Nanobody substitutions against a DUF192 domain-containing protein

A tryptophan on a loop was the most distinctive residue of this site on a DUF192 domain-containing protein from Alcaligenaceae. Around it lay a phenylalanine, a proline and a pair of cysteines, along with several charged side chains. The binder was a nanobody of 115 residues. All structures and binding outcomes described here were computed, not measured.

Target sequence: MGGHPVQAEYAATPEALREGLMHRTALAADAGMLFELGEPDIHCFWMKNTLIPLSIAFIGRDGRIVDIQDMQPRSLEPHCPTAPATQALEMNQGWFARAGVRAGDRVTR

Starting nanobody: QLQLVESGGGLVQAGGSMRLSCAASRNTADFLVGWHRQAPGKQRELVAKIYETEIEYADSVKGRFTISRDNTKNTVYLQMNSLKVEDTAVYYCAAFDSDRLKLYWGQGTQVTVSS

Structure prediction before any mutation:
């Protein structure tokens, strides 16, 4: 991610996508979760049962970040990308800013 | 796909009441369903939302508006009482399917409150 290594758990099954990072009380500084969403679409996320502040980067089919949003713990407010995405990466809130990662950056696995 | 159709809007005198309906094309019992509104030249704002038994209202409508759900009819209602001119807006129904990560919007229904 922008030259910064990330230790991401991978979520691709319906159950893993629904669970996400729910009930976690902490993430290590460079840990996160990469969601495989399939078809490009406006895939929206919320923070139901999610106890720690997160940021989400929506990743388009070209492998570039569409936008990055901060999400508050336990909030039911859906967060939607500004353009279709095929993946999303959740990290501790503030991680992308500290890493200098922003919309348009290419993501490599 | 989910289709949402709002109805019940129209013209009403200040102090009056009106009930909006949001009919869904299929079951939304497990969805977050809400009403938003957008007055001319203003940003769309949340009015009320319901998920399972959890309900939230915007401060500007607390005590005057009530959201409710009839899952046998796949319909969510917004009862609006003590209407004010500032409640004039297009009212939109939205439903979030957390399993598919999809937010659906209706077409909107106009509510106009005259003094």
């Amino acid at each position: 991610m922008g030259g910064h290594p990330v230790q991401a758990e991978y979520a691709a099954t319906p159950e893993a996508l629904r669970e996400g990072l729910m009930h976690r009380t902490a993430l290590a500084a460079d840990a996160g979760m990469l969601f495989e969403l399939g078809e490009p679409d406006i895939h929206c996320f919320w923070m139901k049962n999610t106890l720690i502040p997160l940021s989400i980067a929506f990743i388009g089919r070209d492998g570039r970040i569409v936008d990055i949003q901060d999400m508050q713990p336990r909030s039911l407010e859906p967060h939607c990308p500004t353009a279709p995405a095929t993946q999303a990466l959740e990290m501790n809130q503030g991680w992308f800013a500290r890493a200098g990662v922003r919309a348009g950056d290419r993501v490599t696995r | 796909q989910l289709q949402l159709v709002e109805s019940g809007g129209g013209l009403v005198q200040a102090g009056g009441s009106m009930r909006l309906s949001c009919a869904a094309s299929r079951n939304t019992a497990d969805f977050l369903v809400g009403w938003h509104r957008q007055a001319p030249g203003k940003q769309r704002e949340l009015v009320a939302k319901i998920y399972e038994t959890e309900i939230e209202y915007a401060d500007s409508v607390k005590g005057r508006f009530t959201i409710s759900r009839d899952n046998t009819k796949n319909t969510v209602y917004l009862q609006m009482n003590s209407l004010k001119v500032e409640d004039t807006a297009v009212y939109y129904c939205a439903a979030f399917d957390s399993d598919r990560l999809k937010l659906y919007w209706g077409q909107g229904t106009q509510v106009t409150v005259s003094s």

Residues are numbered sequentially along each chain, not by an antibody scheme. In the starting model, the target's Trp46 was surrounded by the binder's Leu32 from CDR1, Tyr51 from CDR2, and Phe96 and Ser98 from CDR3. The binder's Leu101 made a main-chain hydrogen bond with the target's Cys44, while its Lys49, Asp99 and Lys102 formed salt bridges with the target's Glu77, Arg18 and Asp41, respectively. Each design was made from the running best and compared with it.

1. The K49Y variant, altered in CDR2, was predicted to be a better binder than the starting nanobody. The lysine's salt bridge with target Glu77 gave way to a ring lying against Glu77 and Pro78. Nearby, binder Leu46 reached target Glu77, binder Glu54 paired with target Lys48, and binder Glu56 hydrogen-bonded to target Ser75, although binder Tyr51 left target Leu76. The new packing and polar contacts apparently outweighed the lost charge pair, and K49Y was carried forward.

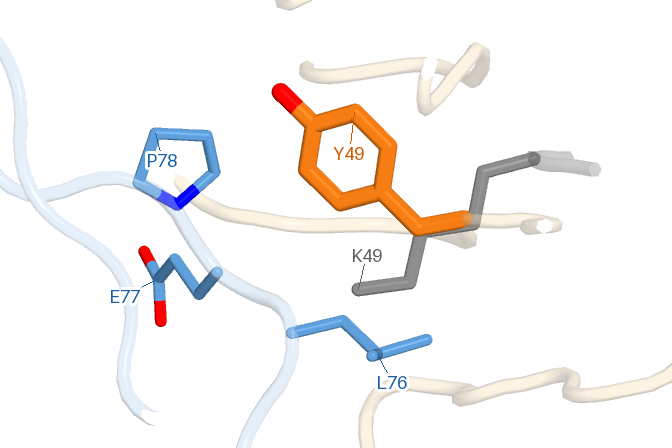
K49Y beside target Leu76, Glu77 and Pro78, with the old side chain gray, the new one orange and target residues blue. Here and below, any dashes link polar atoms that lie close in one sampled model; only those that persist from model to model count as bonds in the text.

2. Once S98L was in CDR3, predicted affinity was lower. Leucine rested on target Trp46 as serine had, and the binder's Tyr49 and Glu56 even gained contact with target Leu76. The contacts did not explain the loss, though the space beside the tryptophan may suit a small residue. Ser98 stayed.

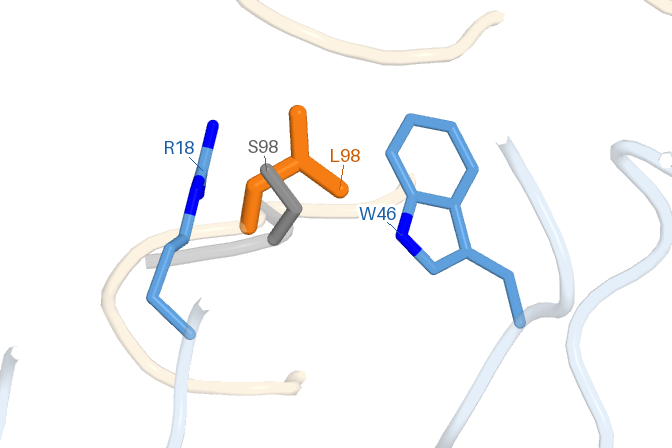
S98L with target Arg18 and Trp46.

3. Following Y51R in CDR2, the modelled complex was far less stable. Tyrosine had lain against target Trp46 and Lys48, but the arginine variant could not be placed reliably, so its contacts were unknown. Removing an aromatic ring and bringing a positive charge toward that lysine was a plausible cause. The substitution was dropped.

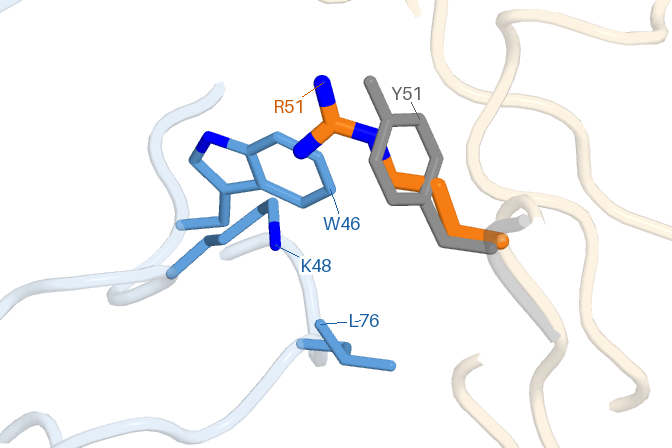
Y51R laid onto the earlier design's pose, with target Trp46, Lys48 and Leu76.

4. Put simply, S98W/L101Q in CDR3 was predicted to make the nanobody stick far less tightly. Trp98 touched target Arg18 as well as Trp46. Gln101 kept the main-chain bond to target Cys44 and the contact with His43, but lost the leucine's contact with Phe45, and binder Leu103 came away from target Cys44. Bulk at 98, a polar amide beside the phenylalanine, or both could have been responsible. Neither substitution was kept.

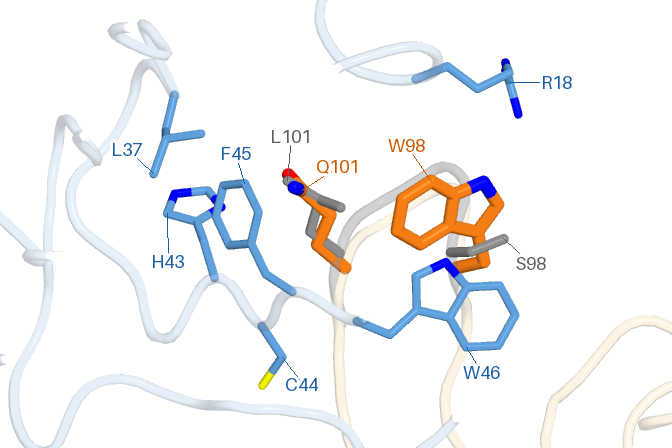
S98W/L101Q with target Arg18, Leu37, His43, Cys44, Phe45 and Trp46.

5. For Y49W/S98A, the computed verdict was beneficial. Trp49 retained the tyrosine's contacts with target Glu77 and Pro78, extended to Leu76 and hydrogen-bonded to Glu77. Ala98 stayed on target Trp46 and also met Arg18, which gained a hydrogen bond from binder Tyr51. The binder's Leu46 and Leu103 gave up some packing. The larger ring and the small methyl group arrived together, so neither could take the credit alone. This design became the running best.

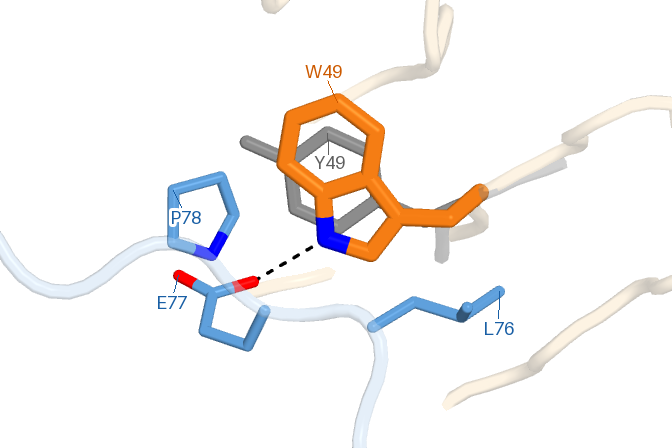
Y49W with target Leu76, Glu77 and Pro78.

6. L101F left the predicted stability of the complex about unchanged. Phenylalanine preserved the leucine's contacts and main-chain bond, and added packing against target Leu17, Leu37 and Cys44. Binder Phe96 reached target Phe45, but the binder's Tyr51 and Ala98 lost hold of target Arg18. There seemed to be room for a ring here, with gains and losses perhaps cancelling. Leu101 was retained.

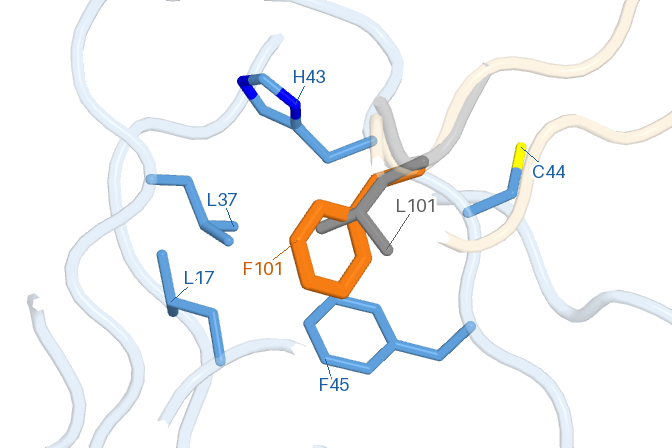
L101F with target Leu17, Leu37, His43, Cys44 and Phe45.

7. The R100S/L103H variant, changed in CDR3, was predicted to be a far worse binder than the running best. Position 100 only grazed target His43 with either side chain. Leu103 had rested on target Cys80, and histidine touched Cys44 and Pro78 too, while hydrogen bonds from the binder's Trp49 and Glu56 to the target's Glu77 and Leu76 disappeared. A polar imidazole may have suited this nonpolar patch poorly despite touching more of it. The pair was discarded.

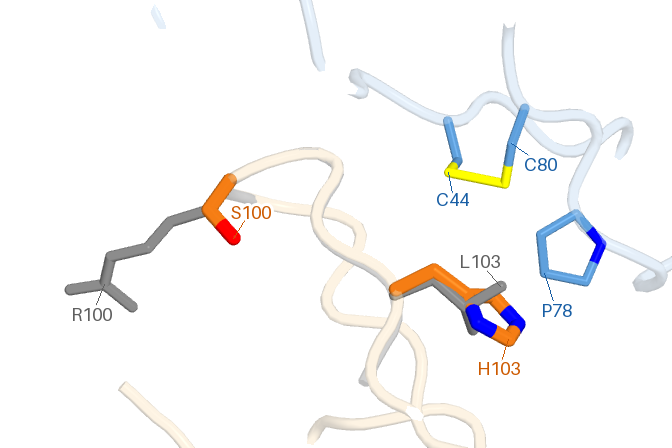
R100S/L103H with target Cys44, Pro78 and Cys80.

8. With R100T in the sequence, expected affinity was essentially unchanged. Threonine, like arginine, merely brushed target His43, and binder Leu103 picked up a contact with target Cys44. The arginine thus seemed dispensable, which pointed toward L103H as the trouble in the previous design, although serine itself was not tested alone. R100T was not adopted.

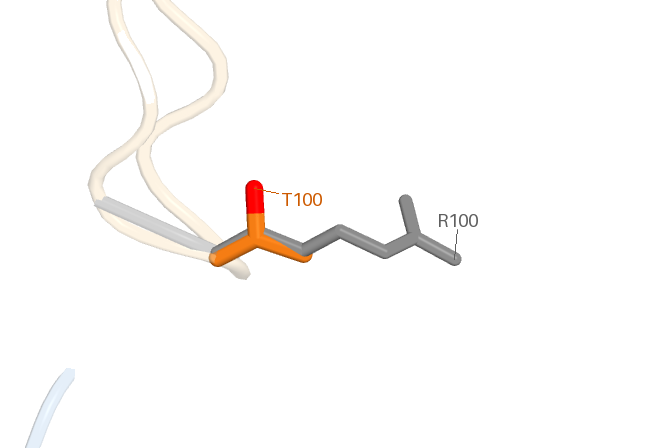
R100T, with no target residue close enough to be drawn.

9. After E56R in CDR2, the modelled complex was less stable. Glutamate had leaned on target Leu76 and hydrogen-bonded to its backbone, whereas arginine found no lasting partner. Binder Trp49 also lost target Glu77, and binder Leu32 lost target Pro78. A positive charge might look attractive near an acidic residue, but arginine cannot accept a hydrogen bond as a carboxylate does, which may have mattered more. Glu56 stayed.

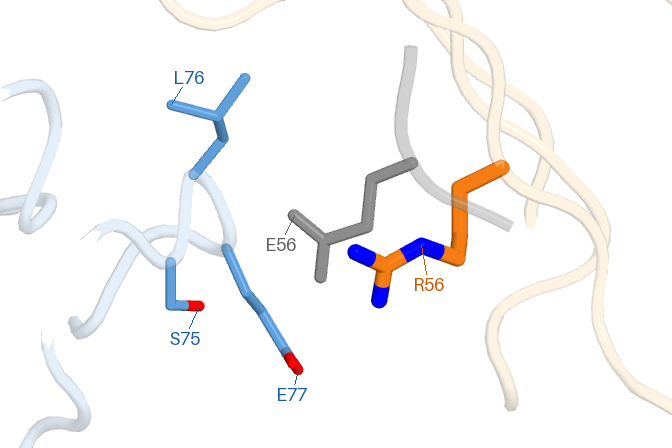
E56R with target Ser75, Leu76 and Glu77.

10. L32N/A98R, in CDR1 and CDR3, was predicted to make the binder hold far less tightly. Leu32 had spanned target Trp46, Leu76 and Pro78. Asparagine kept the tryptophan and hydrogen-bonded to the Leu76 backbone, but gave up the rest of that packing. Arg98 kept the alanine's contacts and bonded to the backbone of target Arg18, while the binder's Trp49 and Tyr51 lost their hydrogen bonds. Reduced nonpolar coverage, or a bulky cation beside the target's arginine, could account for the drop. Neither was carried forward.

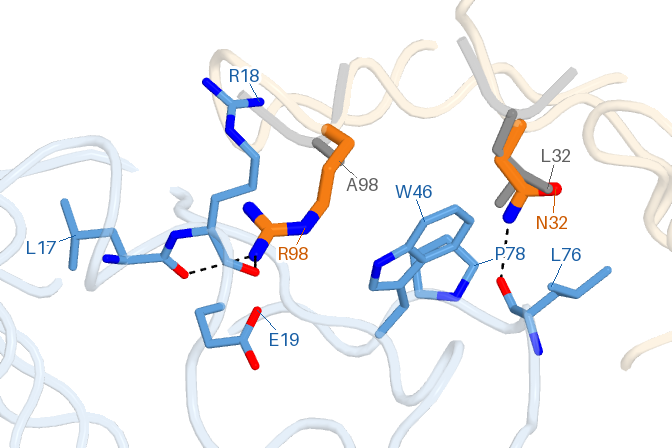
L32N/A98R with target Leu17, Arg18, Glu19, Trp46, Leu76 and Pro78.

11. The computed verdict on W49V/L101K was favorable. Val49 touched only target Leu76, giving up Glu77 and Pro78, and the binder's framework Leu46 regained contact with that glutamate. Lys101 kept the leucine's interactions with target His43, Cys44 and Phe45, reached Leu17 and Leu37, and hydrogen-bonded to the Leu17 backbone. Binder Phe96 gained target Phe45, while the binder's Tyr51 and Ala98 let go of target Arg18. Lysine's nonpolar stem and polar tip plausibly suited this spot, but its effect was not separated from the valine's. The pair became the running best.

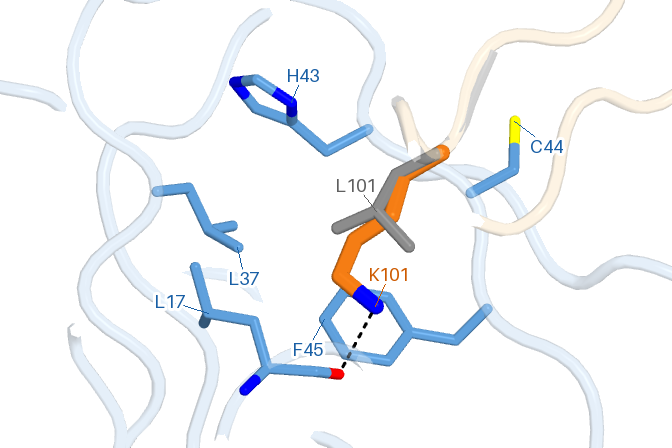
L101K with target Leu17, Leu37, His43, Cys44 and Phe45.

12. E56H/K101W strongly destabilized the predicted complex. His56 scarcely reached target Leu76, losing the glutamate's hydrogen bonds to Ser75 and the Leu76 backbone. Trp101 covered the same target residues as lysine and kept the main-chain bond to Cys44, but lost the bond to Leu17. Those polar contacts seemed worth more than any relief from removing a negative charge near target Glu77. The running best stood.

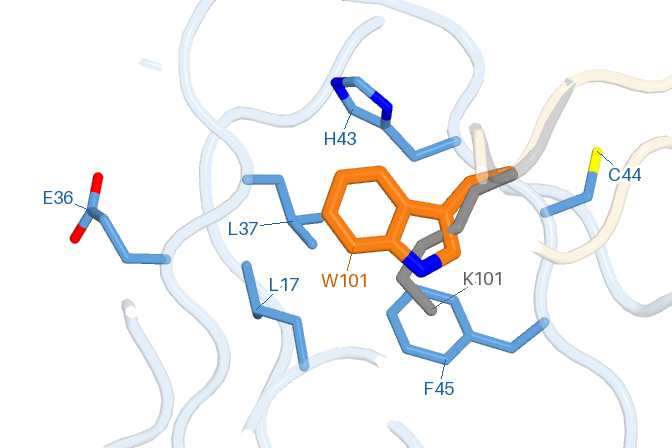
K101W with target Leu17, Glu36, Leu37, His43, Cys44 and Phe45.

13. The L32I/K102H variant was modelled as a much poorer binder than the running best. Isoleucine held target Trp46 but no longer reached Leu76 or Pro78. In CDR3, Lys102 by now only skimmed target Asp41, and histidine was equally marginal against Ile42. Position 32 was therefore the likelier cause, since branching closer to the backbone changes a side chain's reach even at equal size. Both substitutions were dropped.

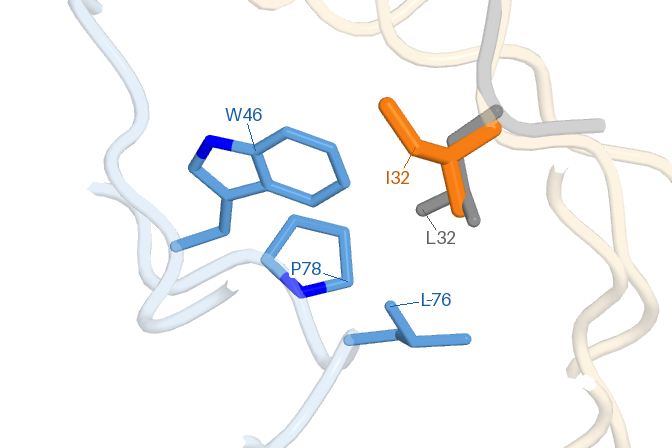
L32I with target Trp46, Leu76 and Pro78.

14. Once L32Y/L103V was introduced, predicted affinity was far lower. Tyr32 lay against target Trp46 and Lys48, leaving Leu76 and Pro78, and the shorter Val103 kept target Cys44 and Pro78 but lost Cys80. The whole nanobody shifted. Its His36 and Arg100 found new contacts, but its Tyr51 came off target Trp46 and Lys48, and its Glu56 lost the bond to target Ser75. The added ring may have displaced Tyr51, though the valine could also have contributed. The design was set aside.

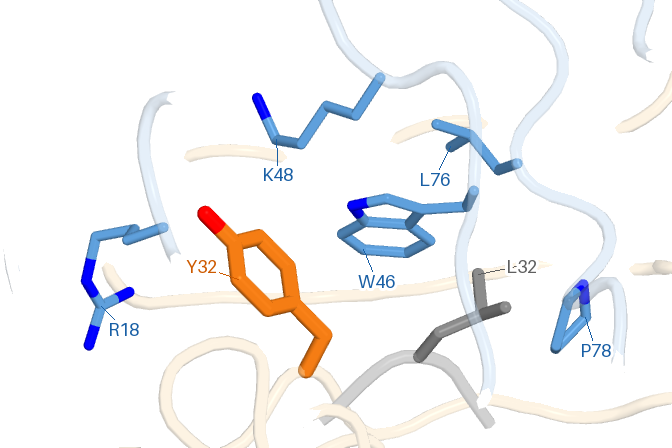
L32Y with target Arg18, Trp46, Lys48, Leu76 and Pro78.

15. Following F96K/A98V in CDR3, the computed complex was much less stable. Phe96 had sat among target Cys44, Phe45, Trp46 and Pro78. Lysine stayed against Cys44 and Phe45 and bonded to the Cys44 backbone, but abandoned the tryptophan and proline. Val98 touched target Trp46 just as alanine had. Putting a charge in place of a ring in this nonpolar center was probably costly, and extra bulk at 98 may have added to it. Neither was kept.

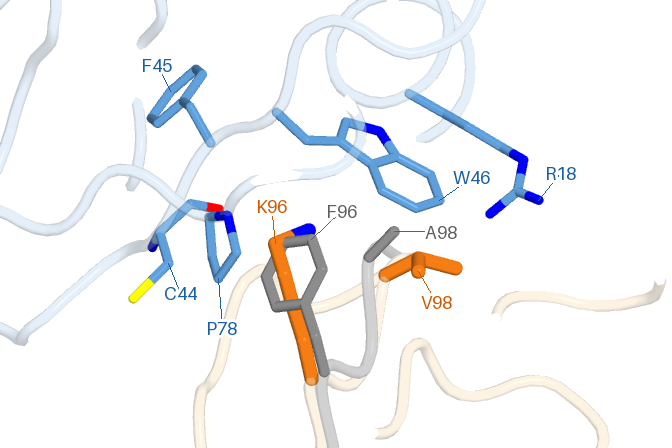
F96K/A98V with target Arg18, Cys44, Phe45, Trp46 and Pro78.

16. A98W/R100M was expected to make the nanobody stick far less tightly. Trp98 added target Arg18 and Met22 to the alanine's contact with Trp46. Met100 made only glancing contact with target His43, where arginine had no steady partner. The contacts alone did not explain the loss, but position 100 had tolerated threonine, and every design with a residue larger than serine at 98 had fared worse, so suspicion fell on the tryptophan. The pair was rejected.

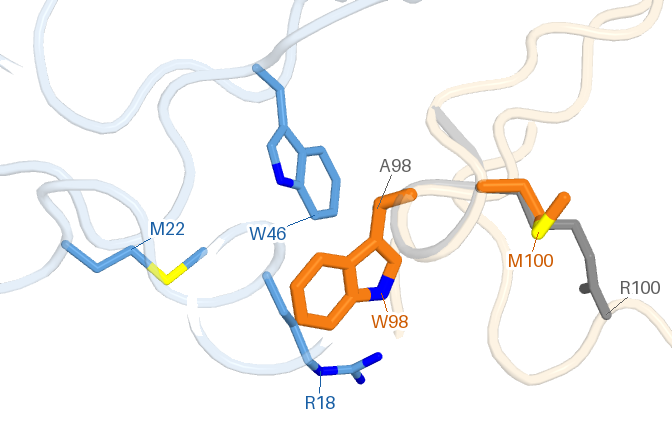
A98W/R100M with target Arg18, Met22 and Trp46.

17. E56D/F96V greatly destabilized the modelled complex. Aspartate touched target Leu76 but made none of the longer glutamate's hydrogen bonds, and Val96 kept target Cys44 and Trp46 while losing Phe45 and Pro78. Among other rearrangements, binder Glu52 replaced Glu54 as the partner of target Lys48, and the binder's Leu32 and Lys101 lost target Leu76 and Leu37, respectively. Both new side chains were probably too short, though their shares of the loss were unknown. Neither was adopted.

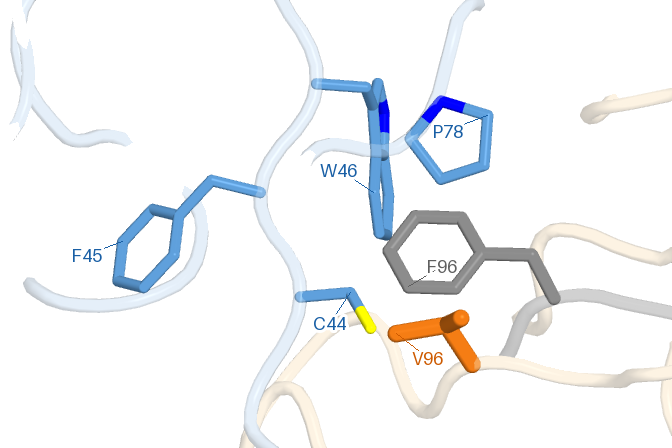
F96V with target Cys44, Phe45, Trp46 and Pro78.

The best overall was design 11, which differed from the start by K49V/S98A/L101K. It was predicted to bind far better than the starting nanobody, and its interface was modelled with confidence.

Final nanobody: QLQLVESGGGLVQAGGSMRLSCAASRNTADFLVGWHRQAPGKQRELVAVIYETEIEYADSVKGRFTISRDNTKNTVYLQMNSLKVEDTAVYYCAAFDADRKKLYWGQGTQVTVSS

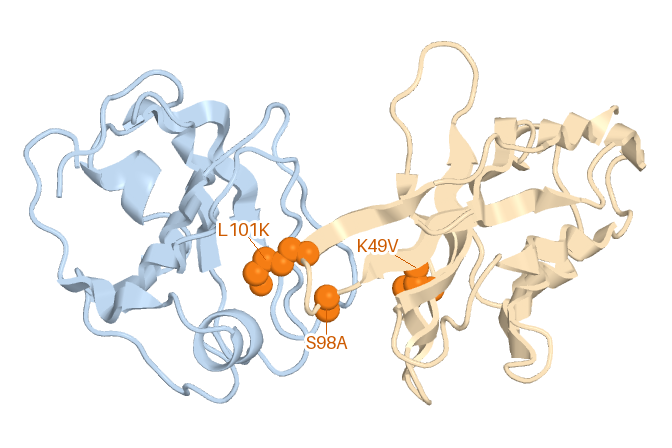
The whole final complex, with the target pale blue, the binder pale orange and the side chains that differ from the start as orange spheres.

The predictions favored a binder that covered the target's Trp46 and the neighboring Cys44, Phe45, Pro78 and Cys80 with well-fitted, largely nonpolar side chains: leucine at 32, tyrosine at 51, phenylalanine at 96 and leucine at 103. Every design that altered these fared far worse, although only position 51 was changed alone. Beside them, a small residue such as alanine was preferred at 98. Position 101 did well with a side chain that packed against target Phe45 while its backbone bonded to Cys44, and in the best design lysine also reached the target's Leu17 backbone.

Around that center, the models favored glutamate at binder position 56 for hydrogen bonds to target Ser75 and Leu76, and an uncharged residue at 49, where tyrosine, tryptophan and valine each appeared in an improved design. The binder's Glu54 and Asp99 paired with the target's Lys48 and Arg18 but were never varied, and position 100 seemed to matter little. The predictions argued against bulk at 98, polar or charged replacements in the nonpolar center, and seemingly conservative swaps that cost a side chain its reach.